Target, a carboxypeptidase regulatory-like domain-containing protein from a Vulcanimicrobiota bacterium: MKQLAIILALAGTFAVPALAQQQPGGISGTVVDVKTGQPIAHATLYYYRSPYLEHGPNRIMTLETNSKGYFSNITLEPGRYVVMARFPGKVQGCAVDDVMSGEVARVRIEMGHDALMCSGPRVHPALVDPNASADVYRI

Starting nanobody, numbered sequentially along the chain: EVQLVESGGGLVQTGDSLRLSCAASGSTSSIFLMAWFRQAPGKQRELVARVWIFGVTDYADFAKVRFTISRDTAKQTVYLQMSSLRPEDTAVYYCAVSTDSGGYWGQGTQVTVSS

All structures and outcomes described here are computed predictions, and none has been measured.

## Step 1: L33W

The starting nanobody serves as the first template. Its CDR1 residue L33, which rests against target L116, becomes tryptophan. Predicted affinity falls, and the variant has no reliably modelled pose. The bulky indole probably does not fit the space that leucine occupies, and L33 is retained.

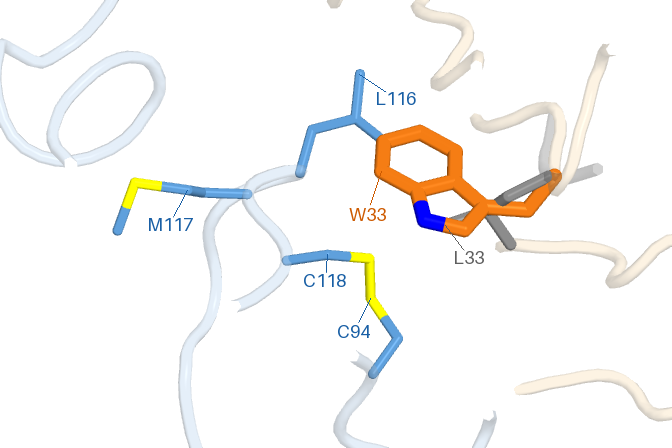
L33W is overlaid on the template's pose, with the old side chain in gray, the new one in orange and target C94, L116, M117 and C118 in blue. Throughout, dashed lines are the polar contacts of just the one model drawn; a bond that most other predictions lack is treated as absent in the text.

## Step 2: S101F

Phenylalanine replaces the binder's S101, a CDR3 residue that only grazes target R80 and H124. The substitution lowers predicted affinity and is discarded. The binder's placement becomes uncertain, so no new contacts can be assigned, but a large nonpolar ring may be ill suited to these polar neighbors.

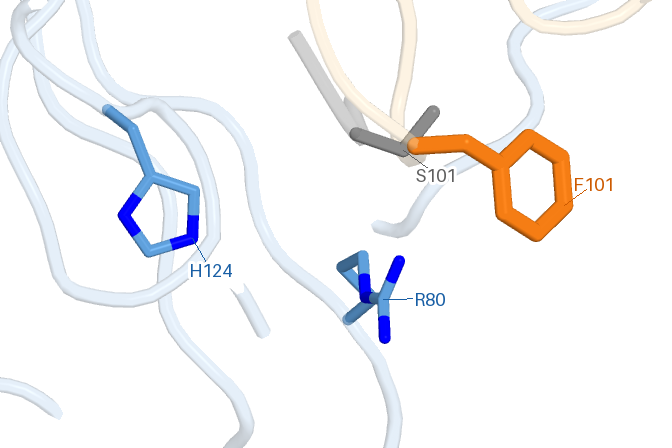
S101F is shown beside target R80 and H124.

## Step 3: L33P

Binder L33, in contact with target L116, now becomes proline. Predicted affinity falls sharply, and no dependable pose emerges. Proline shortens the side chain and restricts the backbone, which may distort CDR1. Together with step 1, this suggests that the site suits leucine's particular size and shape, and the template keeps it.

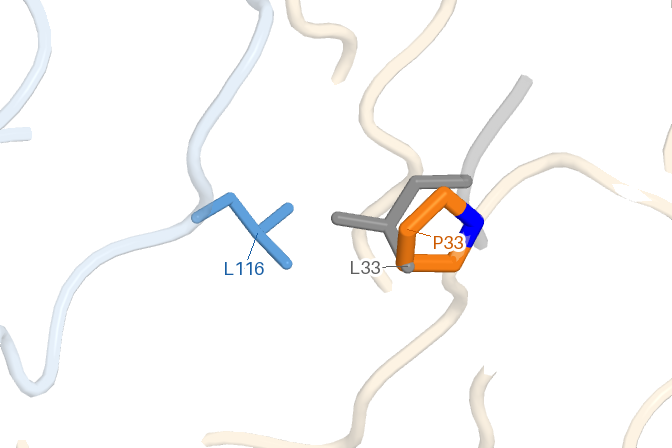
L33P is shown with target L116.

## Step 4: D100R

Arginine replaces D100 in CDR3. The aspartate lies against target S50 and R80, forming a hydrogen bond to S50 and another, through its own backbone, to R80. Predicted affinity falls, so D100 stays. The complex cannot be modelled with confidence, plausibly because a long, positive side chain now faces the target's own arginine.

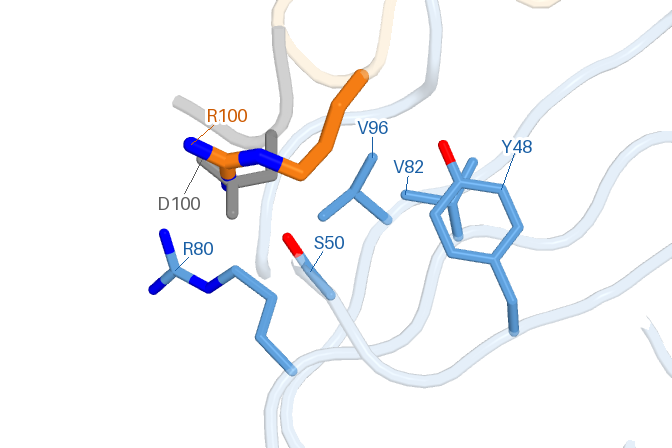
D100R is shown among target Y48, S50, R80, V82 and V96.

## Step 5: V56I

In CDR2, V56 contacts target M84 and R86, and this step enlarges it to isoleucine. Predicted affinity is essentially unchanged, and the template remains as it is.

In a shifted pose, I56 touches target Y46 and R86 but leaves M84, while binder Q44 reaches target N131. Binder A96 loses its contact with target L116, S98 its hydrogen bond to that residue's backbone, and W105 its contact with target A132. The gains and losses appear to cancel.

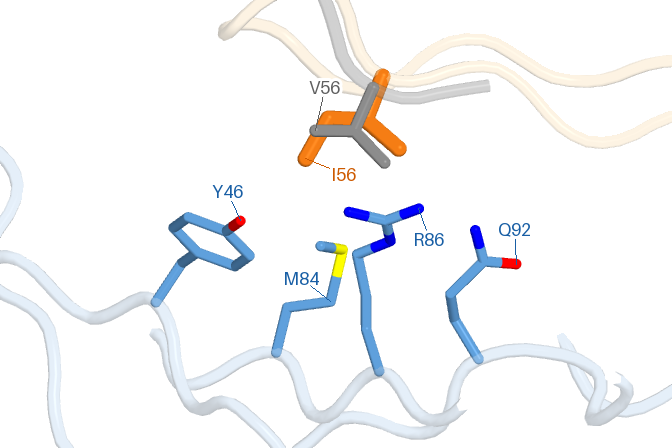
V56I is shown with target Y46, M84, R86 and Q92.

## Step 6: S30A and F54S

Alanine replaces S30 in CDR1, which lightly brushes target S50 and P51. At the same time, serine replaces F54 in CDR2, which sits against target Y46, I60 and M84. The pair causes a large fall in predicted affinity and is not kept. No trustworthy pose remains. Removing an aromatic ring from a hydrophobic patch is the likelier cause, although this step does not separate the substitutions.

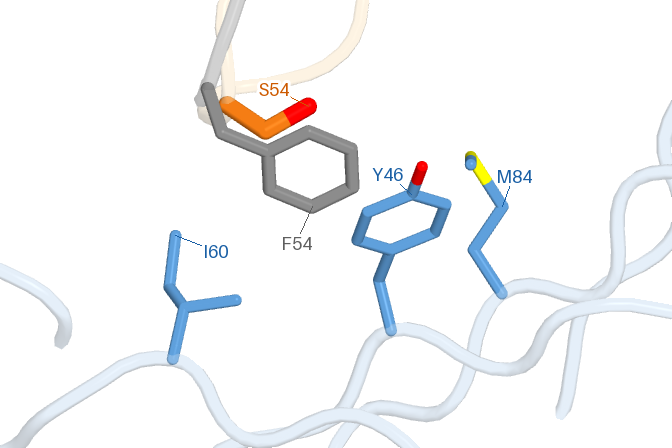
F54S is overlaid on the template's pose near target Y46, I60 and M84.

## Step 7: G103I

The CDR3 residue G103, in marginal contact with target L116 and L127, becomes isoleucine. Predicted affinity holds about level, and the template retains glycine. The new side chain meets target L116 and Y137, while binder W105 loses contact with target A132. There seems to be room for a hydrophobic group here, but little to gain from it.

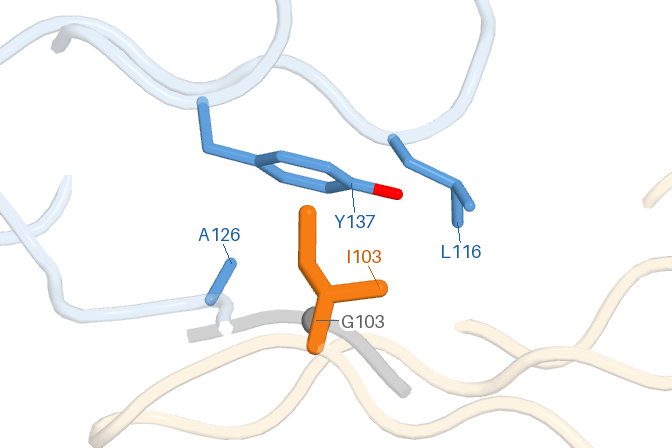
G103I is shown with target L116, A126 and Y137.

## Step 8: V56F and A96M

Phenylalanine replaces V56 in CDR2, next to target M84 and R86, and methionine replaces A96 in CDR3, next to target L116. Predicted affinity rises, and the double variant becomes the template.

Binder F56 keeps both of valine's partners and adds target Y46, whereas M96 makes no consistent target contact at this stage. The pose shifts, bringing binder F54 against target Y48. Binder S98 loses its hydrogen bond to the target L116 backbone, and W105 leaves target D129 and A132. Broader aromatic packing by CDR2 may outweigh these losses, but the gain cannot be assigned to either substitution alone.

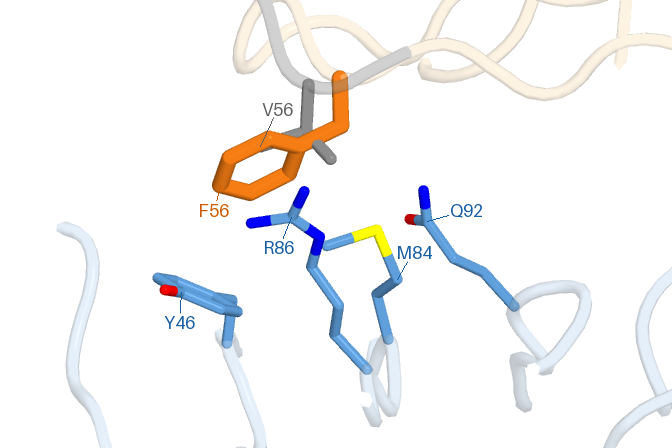
V56F is shown with target Y46, M84, R86 and Q92.

## Step 9: D100E

Binder D100, hydrogen-bonded to target S50 and R80, is lengthened to glutamate. Predicted affinity falls steeply despite the conserved charge, and aspartate is retained.

E100 still bonds to target S50 and lies against R80 and V82, but its backbone hydrogen bond to R80 is gone and the binder moves. The extra methylene probably upsets a closely spaced polar arrangement. With step 4, this suggests that length matters here as well as charge.

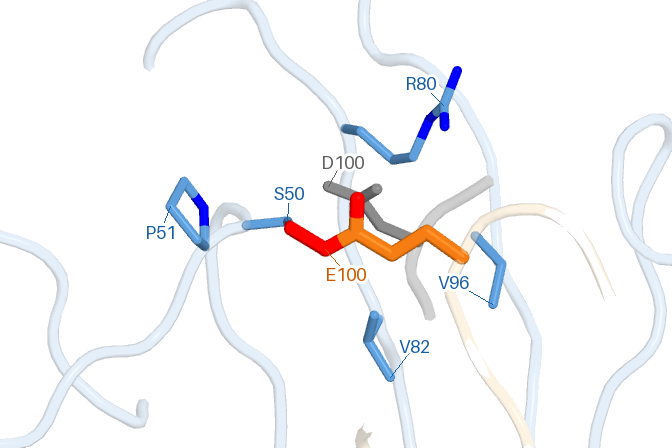
D100E is shown among target S50, P51, R80, V82 and V96.

## Step 10: S30L and R50Y

Leucine replaces S30 in CDR1, on the fringe of target S50 and P51. Tyrosine replaces R50 in CDR2, which hydrogen-bonds to the backbone of target Q92 and L116 and also leans on L116. A large fall in predicted affinity follows, leaving no credible pose, and neither substitution is carried forward.

Tyrosine is unlikely to reproduce arginine's flexible reach to backbone carbonyls. However, binder S30 changes both here and in step 6, so a role for that serine cannot be excluded.

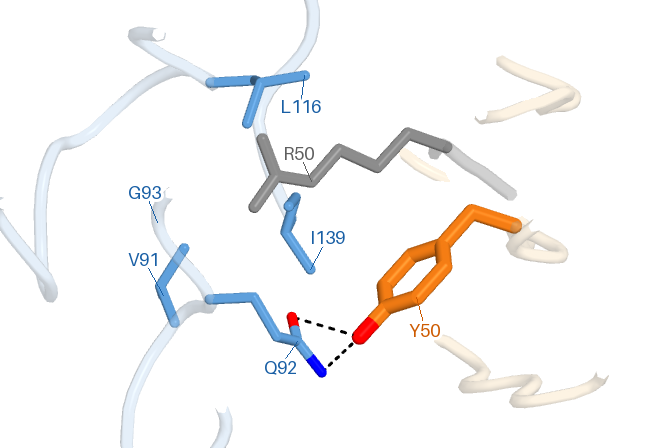
R50Y is shown with target V91, Q92, G93, L116 and I139.

## Step 11: W52Y

Tyrosine replaces W52 in CDR2, whose indole covers target M84, Q92 and C94 and hydrogen-bonds to Q92. Predicted affinity falls, so the template keeps tryptophan. In an altered pose, Y52 still touches target M84 and Q92 but lacks both the C94 contact and the hydrogen bond. The smaller ring apparently cannot supply the same coverage and donor geometry.

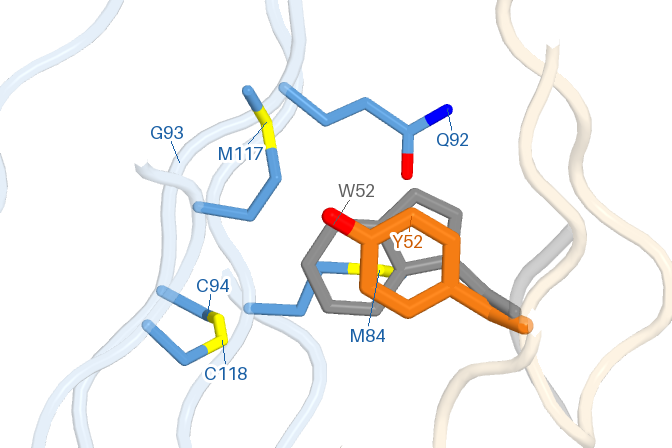
W52Y is shown with target M84, Q92, G93, C94, M117 and C118.

## Step 12: F56L

Binder F56, which spans target Y46, M84 and R86, becomes leucine. This lowers predicted affinity, and F56 stays.

L56 reaches target M84 and R86 but not Y46. As the pose adjusts, binder W52 gains contact with target L116, and binder R50 loses its hydrogen bond to the target Q92 backbone. Because M96 is present in both designs, the comparison supports a contribution from F56 itself. Isoleucine also reaches target Y46 in step 5 without benefit, so the advantage may lie in a flat ring that engages the whole patch at once.

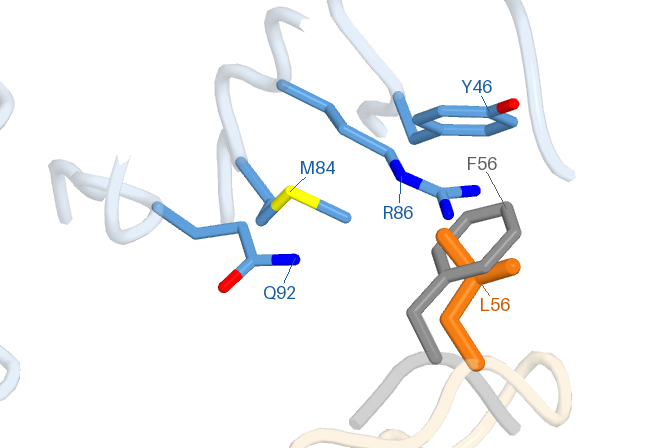
F56L is shown with target Y46, M84, R86 and Q92.

## Step 13: D58N

Asparagine replaces D58, a CDR2 residue resting against target Q92. Predicted affinity rises, and N58 joins the template. The binder repositions, and N58 forms a hydrogen bond to target Q92. A neutral amide can both donate and accept hydrogen bonds, and it probably costs less than a carboxylate to withdraw from water.

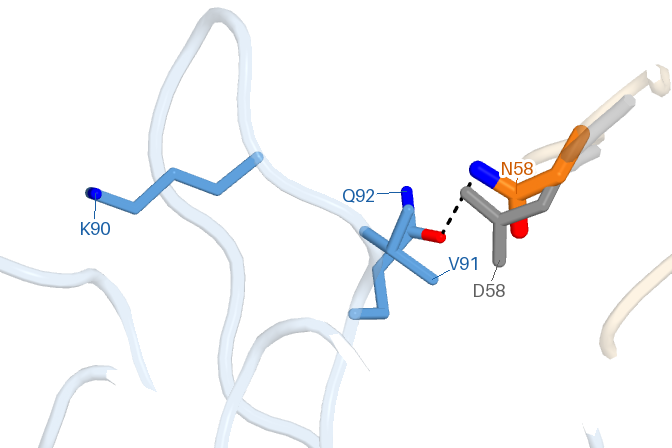
D58N is shown beside target K90, V91 and Q92.

## Step 14: S101W

In CDR3, S101 makes only glancing contact with target R80 and H124, and this step changes it to tryptophan. The result is a fall in predicted affinity, and serine is kept. W101 does settle against target R80, so the contacts alone do not explain the loss. As with phenylalanine in step 2, aromatic bulk may disturb the loop next to binder D100.

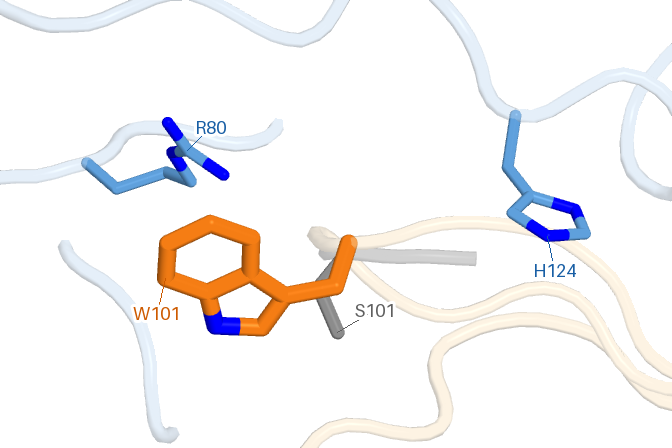
S101W is shown beside target R80 and H124.

## Step 15: M34W

Tryptophan replaces M34, a CDR1 residue with no persistent target contact. Predicted affinity rises, and the substitution is adopted. W34 has no persistent target contact either, but binder R50 gains a hydrogen bond to target Q92, and binder F54 gains contact with target Y47. The effect is probably indirect, with altered packing inside the nanobody adjusting how CDR2 is presented.

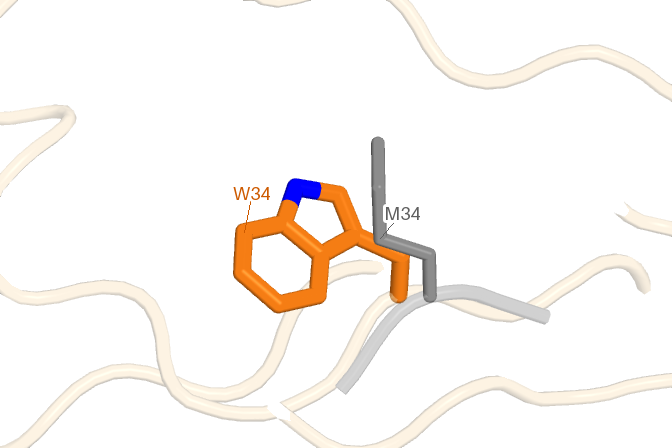
M34W is shown with no target residue near enough to be drawn.

## Final design and target preferences

The best design carries M34W, V56F, D58N and A96M. Its predicted affinity is far above that of the starting nanobody, and its interface is modelled with confidence.

Final sequence: EVQLVESGGGLVQTGDSLRLSCAASGSTSSIFLWAWFRQAPGKQRELVARVWIFGFTNYADFAKVRFTISRDTAKQTVYLQMSSLRPEDTAVYYCMVSTDSGGYWGQGTQVTVSS

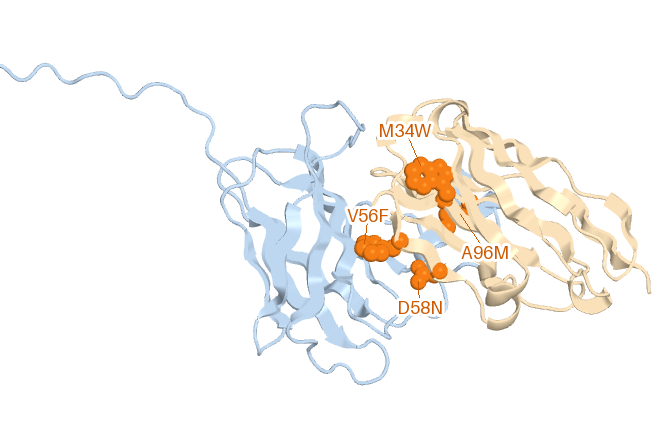
The final complex is shown with the target in pale blue, the binder in pale orange and the substituted side chains as orange spheres.

The predictions favor an aromatic CDR2 gathered around target M84. Binder W52 extends to target Q92, C94 and L116, binder F54 to target Y46, Y47, Y48 and I60, and binder F56 to target Y46 and R86. Target L116 also meets binder L33, where leucine is preferred, and M96, whose separate contribution is unknown. Further hydrophobic contacts, not probed by substitution, join binder F32 to target V82, V96 and C118, binder I53 to target Y48 and Y52, and binder W105 to target Y137.

Around this packing, the predictions favor closely matched polar groups. Binder R50 and N58 hydrogen-bond to target Q92, while the short, acidic D100 bonds to target S50 and forms a salt bridge with target R80. Tryptophan at binder position 34 appears to support the interface from behind.

The binder changes to avoid, on these predictions, are smaller side chains at the CDR2 aromatic positions, tryptophan or proline at 33, a longer or positive residue at 100, and aromatic bulk at 101. The case for keeping R50 and F54 is less direct, because each is replaced only together with S30.